Biochemist: The target is a metallo-beta-lactamase domain-containing protein from Spirochaetota.

Target sequence: MIDSSEVHGIVLYEDDEHKFIWLGSESKYREGAVQTMQYLIIDRGRGVLLDPGGVHLFSRVVTAVSRFISVDKIDTIFFSHQDPDVSSGIALWLGITKAKVYISDLWVRFLPHFGIVDTARVVGIPDKGMDIALPSGSRMMCVPSHFMHSPGQFGLFDERSGILFTGDIGAAVFDESNETAFVGNFNDHIPLIKGFHARYMAANKIVRRWAEQVRRLNPRMLAPQHGAIYKDENVHNFLNWLSELQCGIDLIDTLF

Starting nanobody, numbered sequentially along the chain: QVQLQESGGGLVQAGGSLRLSCAASGSISYYGIVGWYRQAPGKQRELVAHSDGGGTANYADSVKGRFTISRDNAKNTVYLQMNSLKPEDTAVYYCNAKEGVFFRVRADYWGQGTQVTVSS

Structural biologist: All the structures and effects here are computed predictions, not measurements.

Biochemist: Rate I33L, in the nanobody's CDR1, as a change to binding.

Structural biologist: Very harmful, most likely. I33 rests against the target's D131, A133 and R139, and with leucine no reliable complex emerges. Leucine is just as greasy but branches farther from the backbone, so shape may matter here.

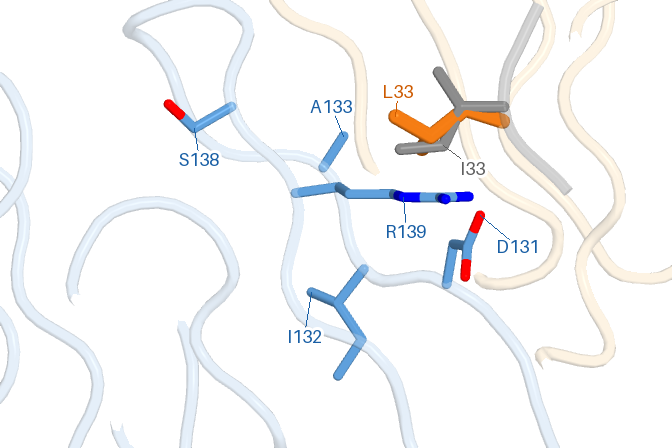
I33L near the target's D131, A133 and R139, with the old side chain gray, the new one orange and target residues blue. These views use one predicted model apiece and draw its polar contacts as dashes; the description keeps to bonds found in a majority of the models.

Biochemist: What's G55S, in CDR2, likely to do to binding?

Structural biologist: Likely diminish it sharply. The backbone of G55 hydrogen-bonds to the target's K100, whereas the serine variant cannot be placed with confidence. The loop may need a conformation that glycine adopts more easily.

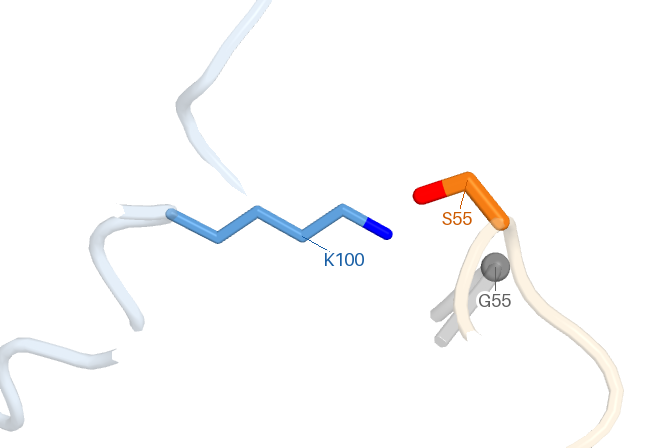
G55S overlaid on the earlier pose, beside the target's K100.

Biochemist: Compare G54K, next door, with the working design: which should bind more tightly?

Structural biologist: The working design, by a wide predicted margin. G54 also hydrogen-bonds to the target's K100 through its backbone. Lysine leaves the binding mode uncertain, perhaps because the loop lies too close to the target for a side chain.

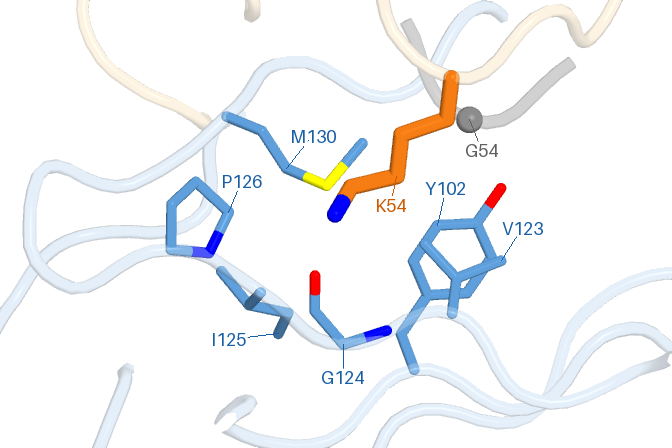
G54K overlaid on the earlier pose, near the target's Y102, V123 and M130.

Biochemist: How does the smaller G54T alter recognition of the target?

Structural biologist: Predicted recognition worsens greatly, again without a trustworthy complex. Threonine is short and uncharged, so lysine's length and charge are probably not the whole problem.

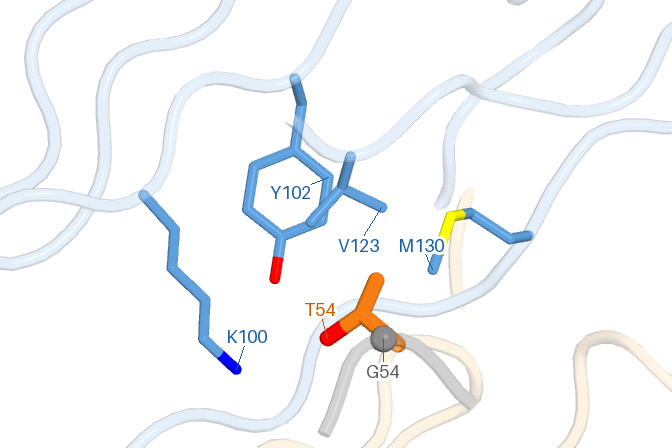
G54T overlaid on the earlier pose, near the target's K100, Y102 and V123.

Biochemist: Does F102G, in CDR3, favor or disfavor binding?

Structural biologist: It favors binding in the prediction, and joins the working design. F102 leans on the target's K128, while glycine has no consistent partner. Losing a contact doesn't explain the gain, though a more flexible CDR3 might settle better.

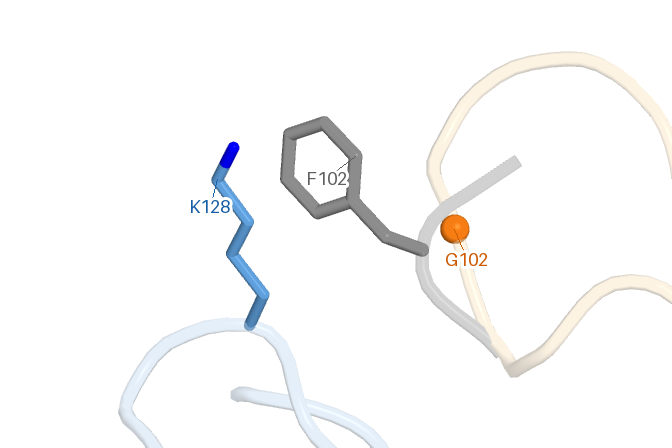
F102G beside the target's K128.

Biochemist: How would you rate H50F, in CDR2?

Structural biologist: Most likely very harmful. H50 sits against the target's A133 and G137 and hydrogen-bonds to the backbone of L134. Phenylalanine offers a ring without hydrogen-bonding nitrogens, which may be why no convincing complex appears.

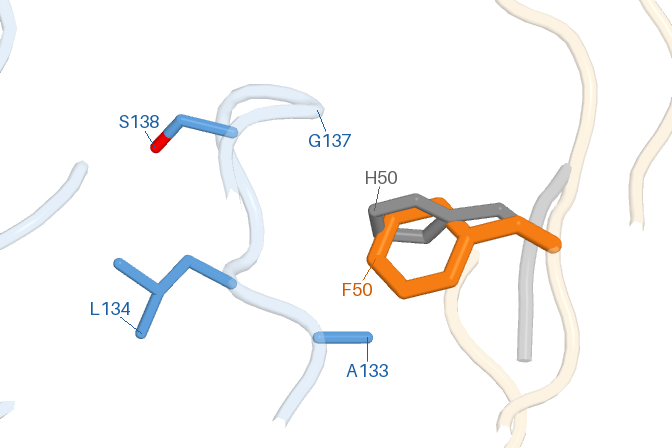
H50F overlaid on the earlier pose, near the target's A133, L134 and G137.

Biochemist: What should K98R, in CDR3, do to binding?

Structural biologist: Likely enhance it greatly, so it is carried forward with F102G. K98 lies along the target's R139. Arginine keeps that contact, despite the like charges, and adds a hydrogen bond to the target's G137 backbone. Elsewhere in CDR3, V101 leaves the target's M141, while F103 gains contact with its V143, P144 and W210. The benefit plausibly combines the new bond with this hydrophobic packing.

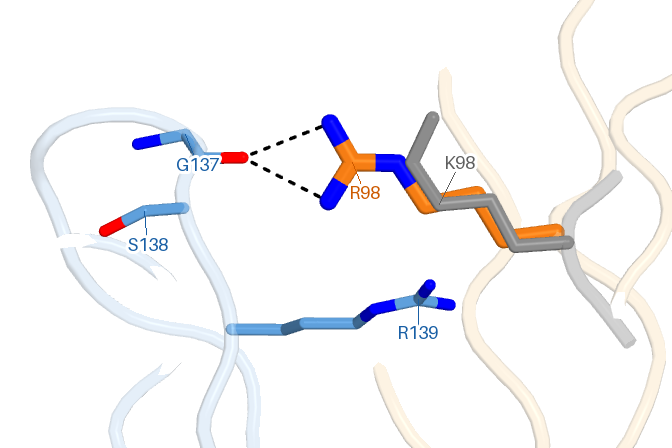
K98R with the target's G137, S138 and R139.

Biochemist: Put G55S on this new working design: which of the pair should bind more tightly?

Structural biologist: The working design is predicted to, by far. Glycine has its backbone bond to the target's K100, and serine again gives no dependable placement. The CDR3 mutations don't appear to make this position more forgiving.

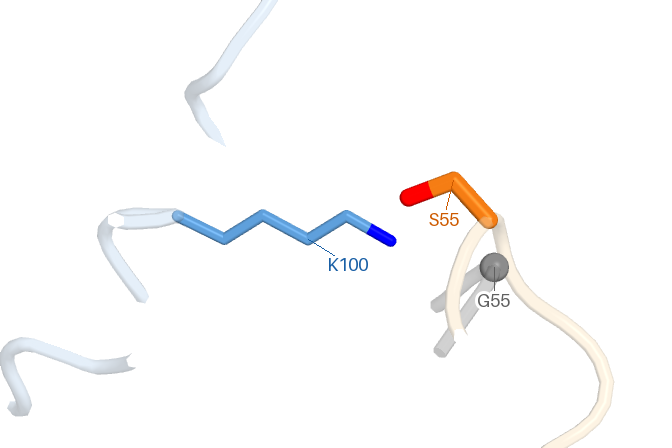
G55S laid onto the earlier pose, next to the target's K100.

Biochemist: How does G54K alter recognition in this background?

Structural biologist: Modelled recognition is much worse, but this time there is a complex to inspect. K54 keeps the backbone bond to the target's K100 and reaches its V123. However, the nanobody's D52 loses its contacts with the target's I132 and A133, including a hydrogen bond to the A133 backbone. Accommodating a side chain seems to dislodge the neighboring part of CDR2.

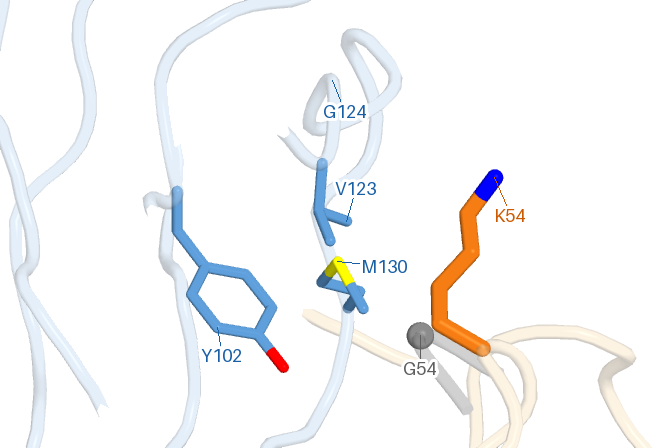
G54K near the target's Y102, V123 and M130.

Biochemist: Comment on whether F103L, in CDR3, favors or disfavors binding.

Structural biologist: It is predicted to disfavor binding. F103 covers a largely hydrophobic patch formed by the target's V143, P144, W210, Q213, V214 and L217. Leucine retains V143, Q213 and L217 but misses the rest, suggesting that the patch needs the breadth of an aromatic ring.

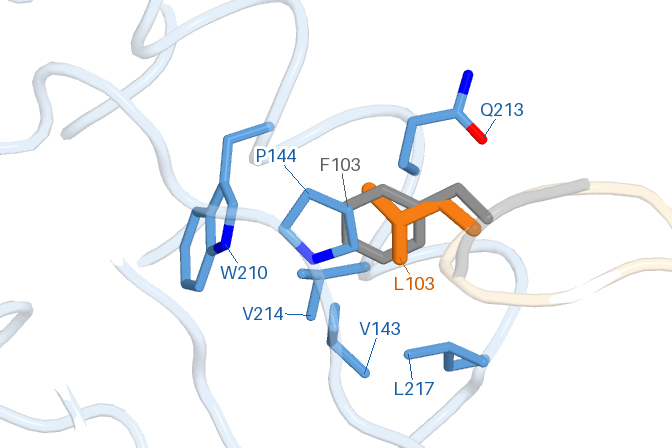
F103L with the target's V143, P144, W210, Q213, V214 and L217.

Biochemist: Rate G53P, in CDR2.

Structural biologist: Harmful, most likely. G53 only grazes the target's M130, and proline adds just a faint touch on D131. Meanwhile, the nanobody's N58 loses its packing and hydrogen bond with the target's L134, and V101 loses the target's M130. Proline's constrained backbone may shift how the loops sit.

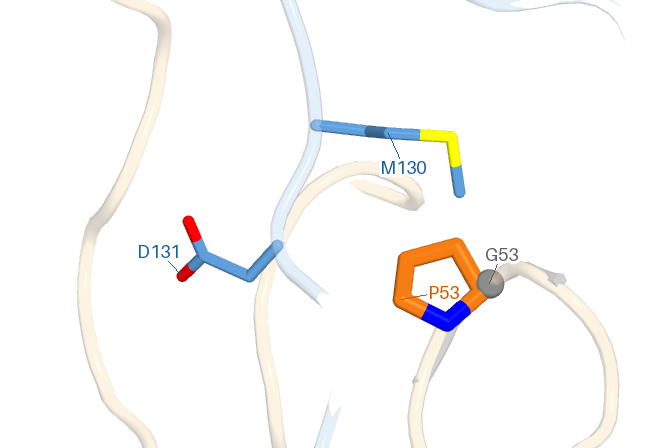
G53P beside the target's M130 and D131.

Biochemist: What's G54L likely to do to binding?

Structural biologist: Likely weaken it severely. In place of glycine's backbone bond to the target's K100, there is no credible binding mode. Charged, polar and hydrophobic replacements all fare badly, which points to a need for glycine's small size or backbone freedom.

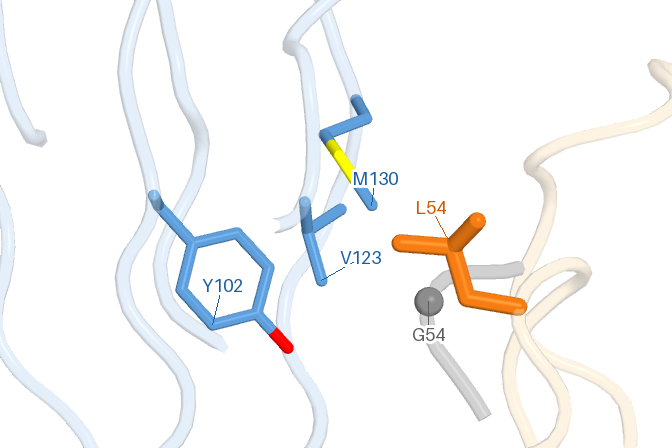
G54L overlaid on the earlier pose, near the target's Y102, V123 and M130.

Biochemist: Compare N58Y, in CDR2, with the working design: which should bind more tightly?

Structural biologist: The N58Y variant, according to the prediction, and it becomes the working design. N58 hydrogen-bonds to the backbone of the target's A133 and L134 and touches L134 and P135. Tyrosine gives up those bonds, but lies across A133, L134 and P135 and reaches the target's D75, with which it hydrogen-bonds. The broader surface and new polar partner apparently outweigh the loss.

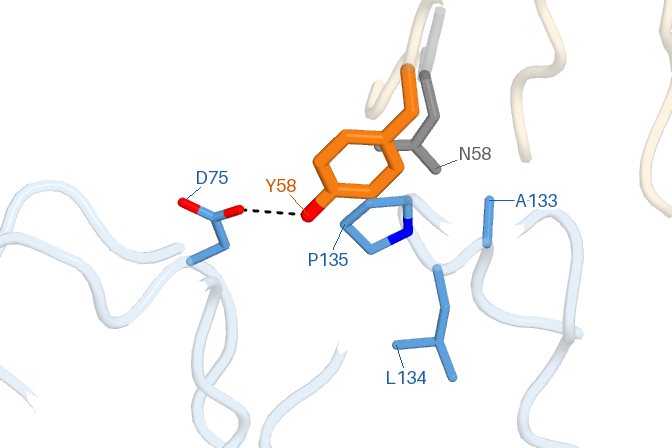
N58Y with the target's D75, A133, L134 and P135.

Biochemist: How does R104T, in CDR3, alter recognition?

Structural biologist: Recognition is expected to worsen. R104 rests against the target's K128, positive charge beside positive charge. Threonine removes that pairing but makes no lasting contact, and the nanobody's R106 loses its salt bridge to the target's D131. The long side chain may help position the loop, at a tolerable electrostatic cost.

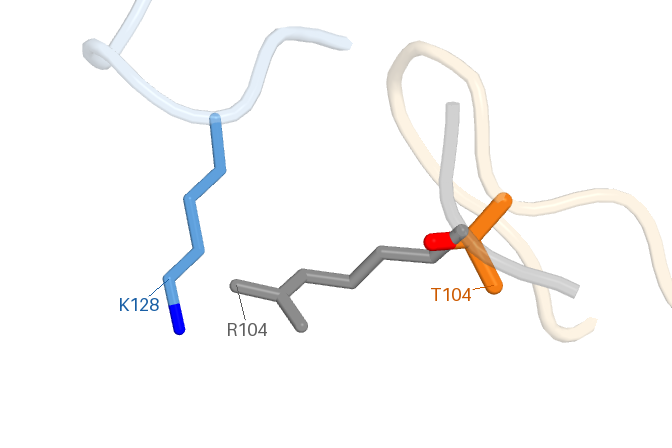
R104T beside the target's K128.

Biochemist: With Y58 in place, does H50F favor or disfavor binding?

Structural biologist: It strongly disfavors predicted binding. Phenylalanine still meets the target's A133 and G137, but histidine's hydrogen bond to the L134 backbone is gone. With the packing partners preserved, that bond is the likeliest explanation.

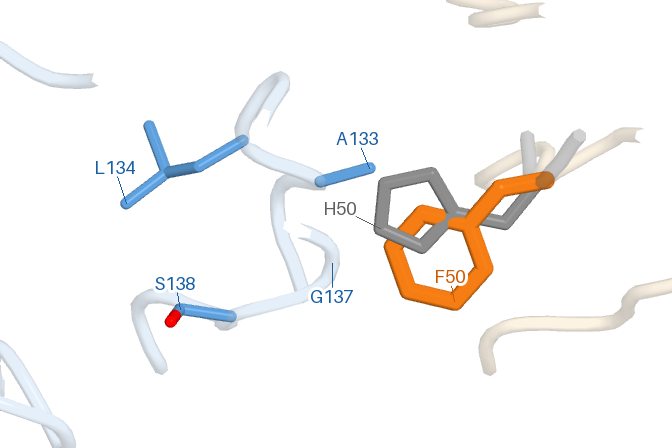
H50F with the target's A133, L134 and G137.

Biochemist: Which design comes out best overall?

Structural biologist: The one carrying N58Y, K98R and F102G. It has a confidently modelled interface and is predicted to bind far better than the starting nanobody.

Its sequence is: QVQLQESGGGLVQAGGSLRLSCAASGSISYYGIVGWYRQAPGKQRELVAHSDGGGTAYYADSVKGRFTISRDNAKNTVYLQMNSLKPEDTAVYYCNAREGVGFRVRADYWGQGTQVTVSS

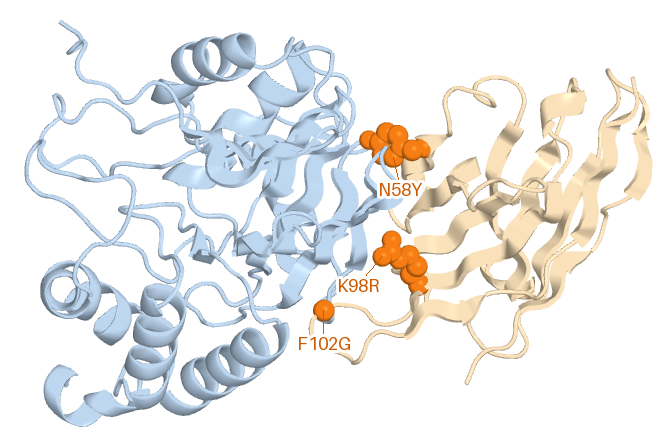
The final complex, with the target pale blue, the nanobody pale orange and the side chains that differ from the start as orange spheres.

Biochemist: What does this target want from a binder?

Structural biologist: The predictions favor hydrogen bonds to its exposed backbone from D131 to G137, supplied by the nanobody's Y31, H50, D52 and R98. Around them, they favor isoleucine at binder position 33 and tyrosine at 58, whose ring and hydroxyl suit the surface between the target's P135 and D75.

In CDR3, they favor phenylalanine at 103 for the hydrophobic patch around the target's V143 and W210, and glycine over phenylalanine at 102. Arginine suits 98 and 104 even beside positive target residues. In the final model, R98 also forms a salt bridge with the target's E159, and R106 with its D131.

They argue against adding side chains at binder positions 54 and 55, proline at 53, leucine at 33 or 103, shortening R104, and trading H50 for a ring that cannot hydrogen-bond.